Antibody variants against a DUF2283 domain-containing protein

Target, a DUF2283 domain-containing protein from Euryarchaeota: MEISYDPKYDVMYIKFSDAKIVDTVEVDEGIIIDYGEHGEIVGIEIINASVRIKPKPLSEITIKIEEQAAP

Starting antibody Fv, with each chain numbered sequentially: VH: EVQLVQSGAEVKKPGASVKVSCKASGYTFTFYSMHWVRQAPGQGLEWIGYILLRLGIITYARKFQGRVTMTADTSTSTVYMELSSLRSEDTAVYYCARADGEVGGGFDYWGQGTLVTVSS VL: DVQVTQSPSSLSASVGDRVTITCRSSQSLLLIHRGNQLSWYLHKPGKAPQLLIYEASNRASGVPDRFSGSGSGTDFTLTISSLQPEDFATYYCQQLFLNPFTFGQGTKVEIK

Co-folded model of the target and the binder:
Amino acid sequence: MEISYDPKYDVMYIKFSDAKIVDTVEVDEGIIIDYGEHGEIVGIEIINASVRIKPKPLSEITIKIEEQAAP
Amino acid sequence: EVQLVQSGAEVKKPGASVKVSCKASGYTFTFYSMHWVRQAPGQGLEWIGYILLRLGIITYARKFQGRVTMTADTSTSTVYMELSSLRSEDTAVYYCARADGEVGGGFDYWGQGTLVTVSS
Amino acid sequence: DVQVTQSPSSLSASVGDRVTITCRSSQSLLLIHRGNQLSWYLHKPGKAPQLLIYEASNRASGVPDRFSGSGSGTDFTLTISSLQPEDFATYYCQQLFLNPFTFGQGTKVEIK
């Protein structure tokens, strides 16, 4: 999973795979999903990201993997 | 040899509905989306909405929400656009156009157009 | 809605002239993965529109190399390097960034 942000155009992208994108669909205002051939989500594009992800879009990224309960 | 063949011209009275068909051939119908665009006399191009056949997603421009319905019949590779509560300003040539994600979603093949005339 | 505005609305030119048409968007059309969501079309009366340029700068298949697109973000240009007799038509830009996918008002290119 790769997260990129272009501060000049204020666009964020969350990439889940390298699959070929065959459809791009706006599912809500400024939230765009890229789909692969089998309907899988390849990535999510967020436009005007600094406004939509208030108040701090991307200066640091922390990935927290929640621990599952022990079997 | 991608082809989009539309139904013939229609003359309608105000308040009626019109249903325009667009039959696709020469490609895998369900792999692409189909858009509808119109051009009123002396005007530019106006986008109406689309159906994304791969995912079954249908989206209309807000201006047409509530008056337009798009459907598809995969067995005949045909898309339909129905516009209801017609007014004189709906007089236009209506085009279907295929969108291909490999050319940035550009409309790479267009139907020949269907003239819809709304007059009293 | 995203608005795209073309300039000029019309122009007169001679065969062999270099022609430029601009398209200005009310907001950036750039997506990180998909690039600039702008297409250019040629439209002649009585015929269906024809795709010329997609993603601001890519020529569609079969389009002569005298047609080129440039620009990014909000400002885009279609250039015809040497106008030919078949290029007299109306040209439209279209944004494919946000619903509704609006067209510019058109630029009519006429023979001088």

Every structure and outcome here is a computed prediction, not an experimental measurement.

Trial 1. Problem: Should light-chain L30F go into the affinity-maturation round? Solution: Yes; it is predicted to boost binding. The starting design cannot be placed reliably on the target, whereas the variant rests light-chain Phe30, in CDR-L1, against target Tyr9. Contact between the two aromatic rings may help settle the loop. This variant becomes the reference, the design on which further replacements are made.

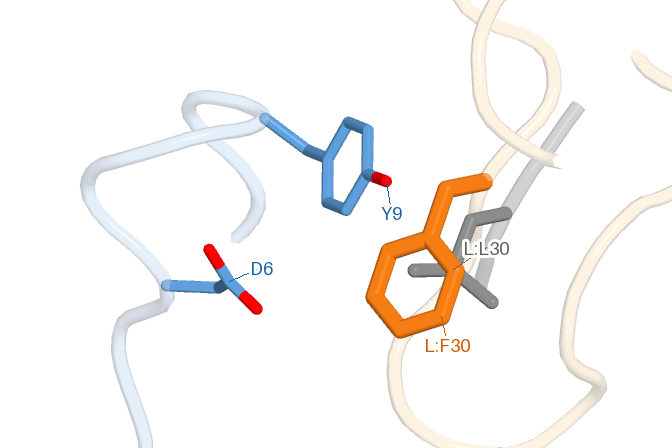
Light-chain L30F near target Asp6 and Tyr9, with the old side chain gray, the new one orange and target residues blue. In every panel, a dashed line is a polar contact in that particular model; the discussion ignores those that don't recur across predictions.

Trial 2. Problem: Would ordering light-chain R34K give a better binder than the reference? Solution: No, an equivalent binder is predicted. Both arginine and lysine at this CDR-L1 position lie against target Thr24. Each is long and positively charged, which probably lets one stand in for the other. The reference keeps arginine.

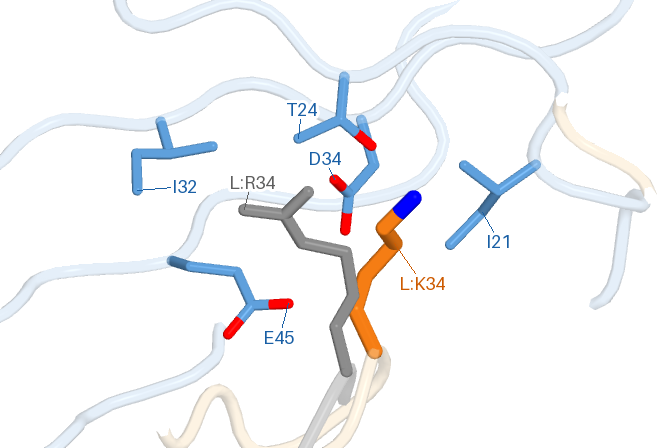
Light-chain R34K with target Thr24, Asp34 and Glu45.

Trial 3. Problem: Does heavy-chain L55F improve predicted binding to the target? Solution: No, it is roughly neutral. Heavy-chain Leu55, in CDR-H2, touches target Tyr35, and phenylalanine also reaches target Asp23 and Gly39. Elsewhere, target Tyr9 gains contact with light-chain Ser28 but loses a hydrogen bond to light-chain Ser72. The broader footprint brings no evident net benefit, so leucine stays.

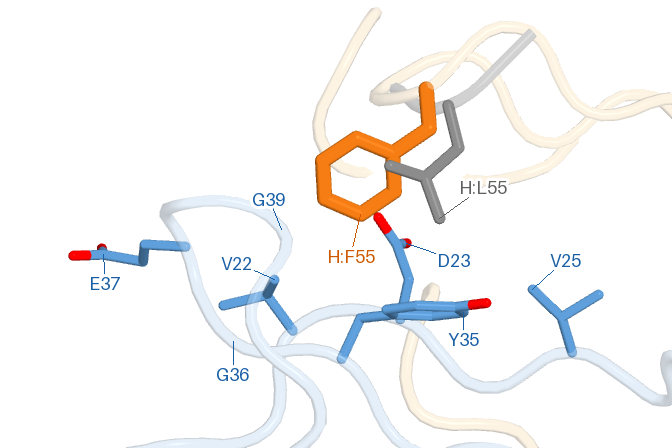
Heavy-chain L55F with target Asp23, Tyr35 and Gly39.

Trial 4. Problem: Weaker or stronger: the binder with heavy-chain E102F? Solution: Neither, according to the prediction. Heavy-chain Glu102, in CDR-H3, forms a backbone-to-backbone hydrogen bond with target Val22, while phenylalanine instead leans on target Ile21. The new hydrophobic contact may simply offset the lost bond. The reference is unchanged.

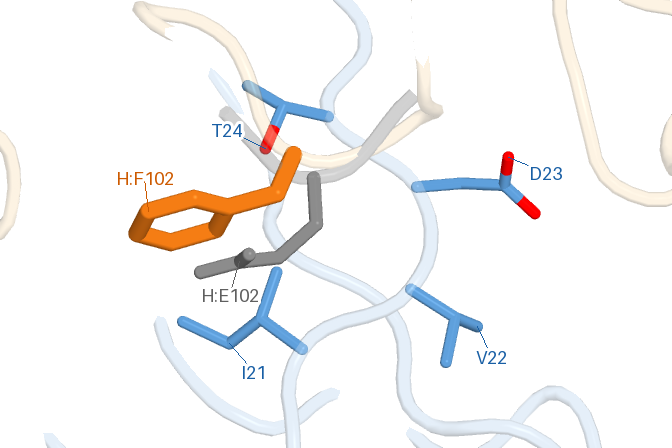
Heavy-chain E102F beside target Ile21 and Val22.

Trial 5. Problem: Might the heavy-chain I57V variant be expected to bind the target more poorly? Solution: No; it is expected to bind better. This CDR-H2 residue meets Val25, on a target strand, before and after the replacement. Valine keeps the branched hydrophobic shape with one carbon fewer and may fit more comfortably, though the contacts themselves do not explain the gain. I57V joins the reference.

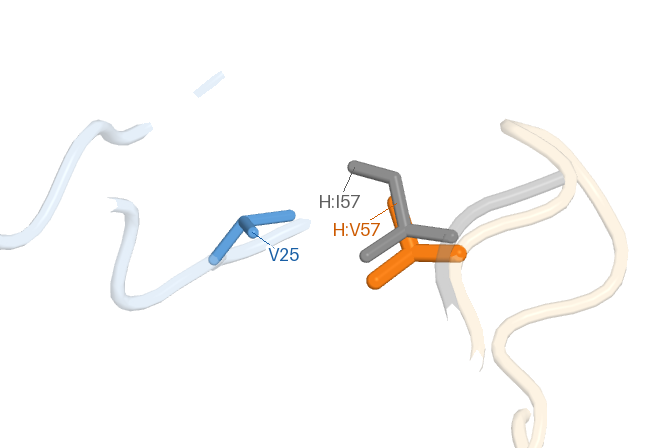
Heavy-chain I57V beside target Val25.

Trial 6. Problem: Should heavy-chain L52Y and light-chain L31T go into the maturation round together? Solution: No; they are predicted to undermine binding severely. In the reference, heavy-chain Leu52 in CDR-H2 touches target Asp23, and light-chain Leu31 in CDR-L1 lies across target Ile32, Glu45 and Ile47. The variant has no dependable placement, so its contacts are unknown. The bulky tyrosine might crowd the interface, or the branched threonine might sit badly, but neither can be blamed individually. Both are dropped.

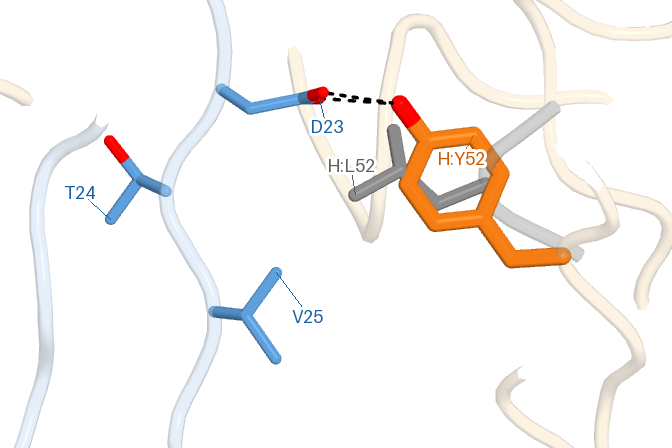
Heavy-chain L52Y with target Asp23, Thr24 and Val25.

Trial 7. Problem: Would light-chain F30R give a better binder than the reference? Solution: No, the modelled binder is equivalent. Arginine keeps the contact with target Tyr9, plausibly because its long, flat-ended side chain can lie along a ring. Light-chain Gln27 gains a hydrogen bond to target Asn48, and light-chain Arg34 a salt bridge to target Glu45, while light-chain Leu31 and Ile32 lose some packing. These shifts may cancel out, and phenylalanine stays.

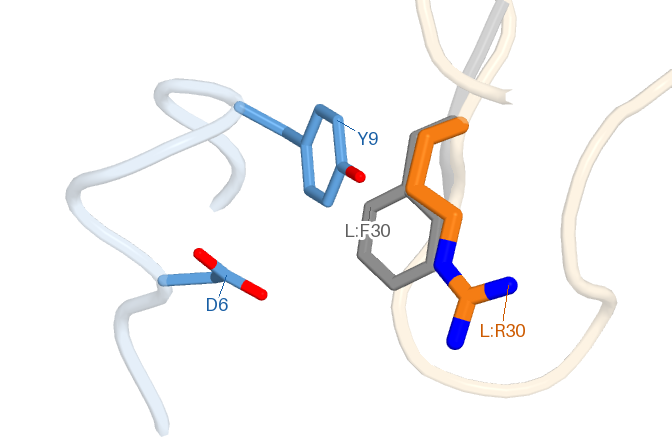
Light-chain F30R near target Asp6 and Tyr9.

Trial 8. Problem: Does light-chain L98K improve binding to the target? Solution: No, it makes predicted binding worse. Light-chain Leu98, in CDR-L3, rests on target Glu26; lysine exchanges this for a salt bridge with target Glu29. Heavy-chain contacts also shift: Glu102 gains a salt bridge to target Lys20, but Gly101 loses its backbone hydrogen bond with target Thr24, and Leu55 leaves target Asp23. Burying charges costs them their hydration, so the new pairs may not repay the losses. Leucine is retained.

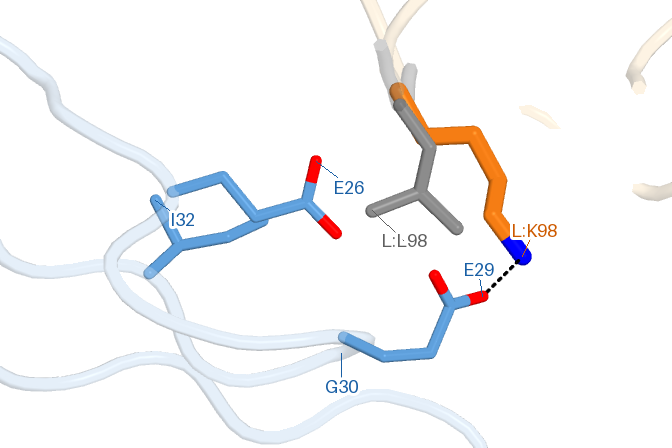
Light-chain L98K with target Glu26 and Glu29.

Trial 9. Problem: Weaker or stronger: the binder with light-chain F30I? Solution: Neither, as modelled. Isoleucine still meets target Tyr9, although light-chain Leu31 and Ile32 shed some contacts. An aromatic ring therefore seems unnecessary here; why isoleucine serves better than the original leucine is unexplained. The reference keeps phenylalanine.

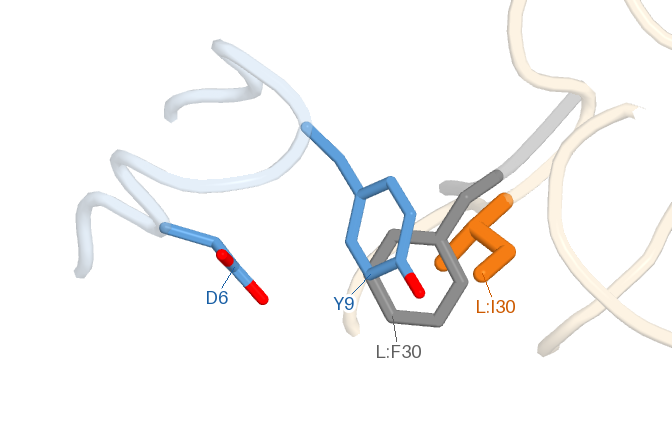
Light-chain F30I near target Asp6 and Tyr9.

Trial 10. Problem: Might the light-chain L31S variant be expected to bind more poorly? Solution: No; better binding is predicted. Leucine's packing against target Ile32, Glu45 and Ile47 gives way to a hydrogen bond from serine to that glutamate. Light-chain Phe97 now reaches target Ile32 and Glu45, and light-chain Gln27 bonds to target Asn48, while light-chain Ile32 leaves target Ser4, Tyr5 and Asp6. A small hydroxyl side chain probably suits the carboxylate and leaves room for its neighbors. L31S is carried forward.

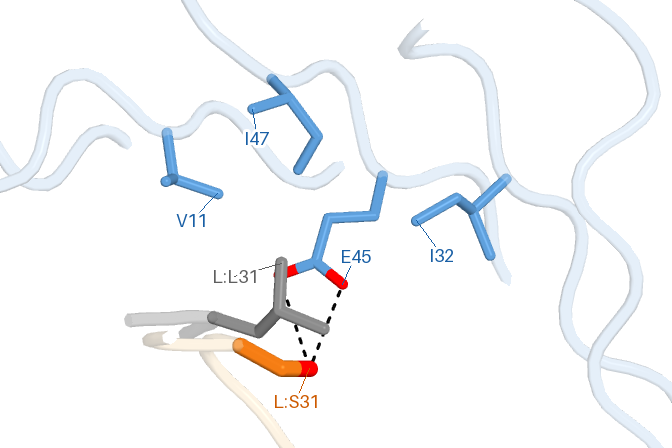
Light-chain L31S with target Ile32, Glu45 and Ile47.

Trial 11. Problem: Should light-chain F30Y go into the maturation round? Solution: It is optional; computed binding seems unaffected. Either ring sits against target Tyr9, and the added hydroxyl finds no new partner on the target. The reference stays as it is.

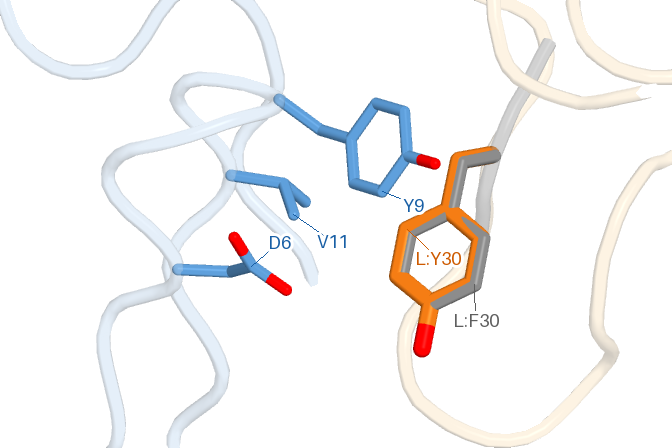
Light-chain F30Y near target Asp6, Tyr9 and Val11.

Trial 12. Problem: Would ordering light-chain S31R with light-chain L98K give a better binder? Solution: No, a far worse one is predicted. Light-chain Arg31 replaces serine's hydrogen bond to target Glu45 with a salt bridge, and presses on that residue and target Ile32. Light-chain Lys98 again trades target Glu26 for Glu29. Among other shifts, light-chain Gln27 loses its bond to target Asn48. L98K alone does less harm, hinting that arginine crowds the site, but that trial uses an earlier reference, so the blame cannot be cleanly divided. Neither replacement is kept.

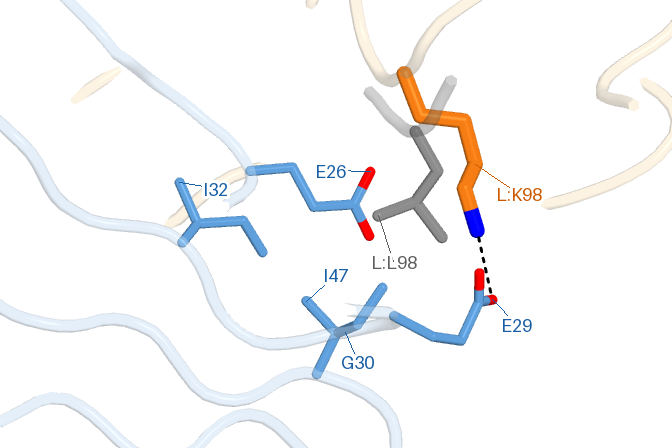
Light-chain L98K with target Glu26, Glu29, Ile32 and Ile47.

Trial 13. Problem: Does light-chain F30N improve binding to the target? Solution: No, modelled binding gets worse. Asparagine still touches target Tyr9, but its short polar side chain probably covers the ring less well. Light-chain Ile32 gains contact with target Asp6 yet loses its backbone hydrogen bond to target Glu45. The links from light-chain Gln27 to target Asn48 and from heavy-chain Leu55 to target Asp23 also disappear. Phenylalanine remains.

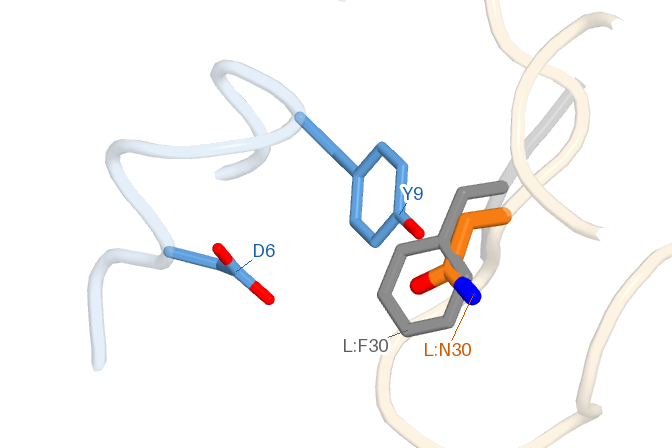
Light-chain F30N near target Asp6 and Tyr9.

Trial 14. Problem: Weaker or stronger: the binder with heavy-chain E102Y and light-chain S28V? Solution: Neither; similar binding is predicted. Heavy-chain Tyr102 keeps the contact that glutamate now makes with target Ile21 and adds a backbone hydrogen bond to target Val22. In CDR-L1, light-chain Val28 settles against target Tyr9, which serine only grazes. Light-chain Asn99 also gains a hydrogen bond to target Glu26. Why these additions bring no gain is unclear, and neither replacement is adopted.

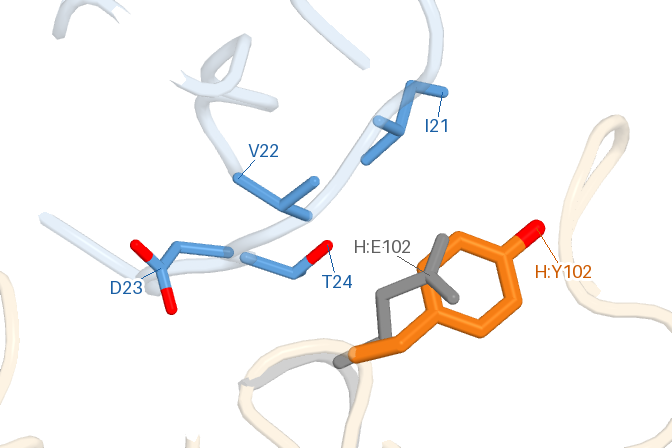
Heavy-chain E102Y beside target Ile21 and Val22.

Trial 15. Problem: Might the variant with heavy-chain G101I and light-chain F97L be expected to bind more poorly? Solution: No; it is predicted to bind better. In CDR-H3, heavy-chain Ile101 gives up glycine's backbone hydrogen bond with target Thr24 and lies against target Val22. In CDR-L3, light-chain Leu97 keeps contact with target Ile47 but releases target Ile32 and Glu45. Added hydrophobic packing, less bulk beside the glutamate, or both could be responsible. The two replacements enter the reference together.

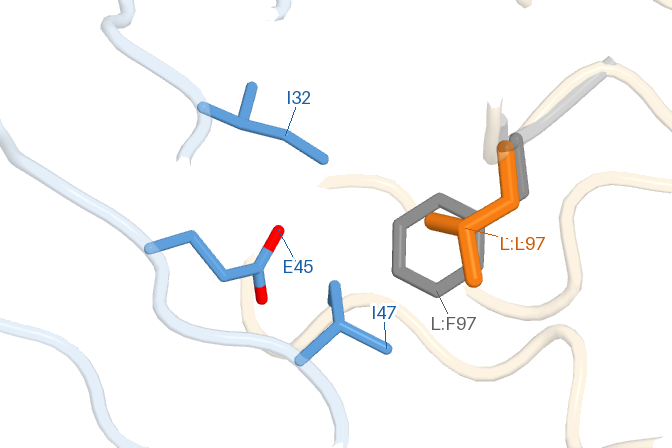
Light-chain F97L with target Ile32, Glu45 and Ile47.

The best design overall carries heavy-chain I57V and G101I with light-chain L30F, L31S and F97L. Its modelled interface is confident, and it is predicted to bind far better than the start.

Final sequence: VH: EVQLVQSGAEVKKPGASVKVSCKASGYTFTFYSMHWVRQAPGQGLEWIGYILLRLGVITYARKFQGRVTMTADTSTSTVYMELSSLRSEDTAVYYCARADIEVGGGFDYWGQGTLVTVSS VL: DVQVTQSPSSLSASVGDRVTITCRSSQSLFSIHRGNQLSWYLHKPGKAPQLLIYEASNRASGVPDRFSGSGSGTDFTLTISSLQPEDFATYYCQQLLLNPFTFGQGTKVEIK

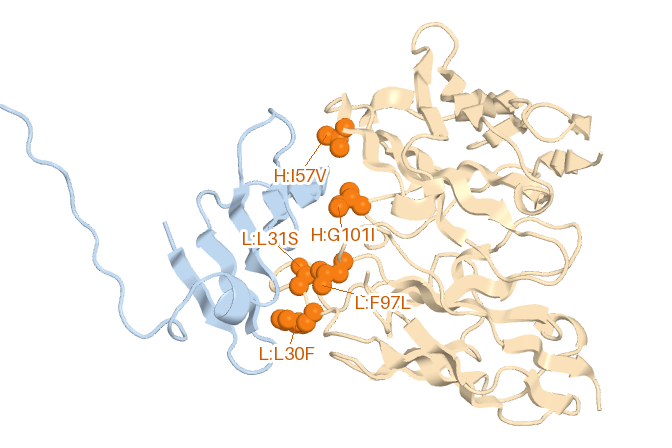
The final complex, with the target pale blue, the binder pale orange and side chains that differ from the start as orange spheres.

Along the target's Val22 to Val25 strand, the predictions favor aliphatic heavy-chain side chains: Val57 on target Val25, Leu52 and Leu55 beside target Asp23, and Ile101, tested only in a pair, on target Val22. Heavy-chain Arg54 and Glu102 add salt bridges to target Asp23 and Lys20 respectively, though position 102 also accepts aromatic residues.

In the light chain, they favor a substantial side chain at position 30 against target Tyr9, with phenylalanine, tyrosine, isoleucine and arginine comparable, and a small hydrogen-bonding serine at position 31 facing target Glu45. Light-chain Ile32 covers target Val11 to Tyr13 and bonds through its backbone to the same glutamate, which also pairs with light-chain Arg34. Light-chain Leu97 and Leu98 give target Ile47 hydrophobic partners.

The predictions disfavor asparagine or leucine at light-chain position 30 and lysine at light-chain position 98, especially alongside light-chain S31R, as well as heavy-chain L52Y combined with light-chain L31T. On this acidic surface, an extra salt bridge or a wider footprint does not by itself improve predicted binding.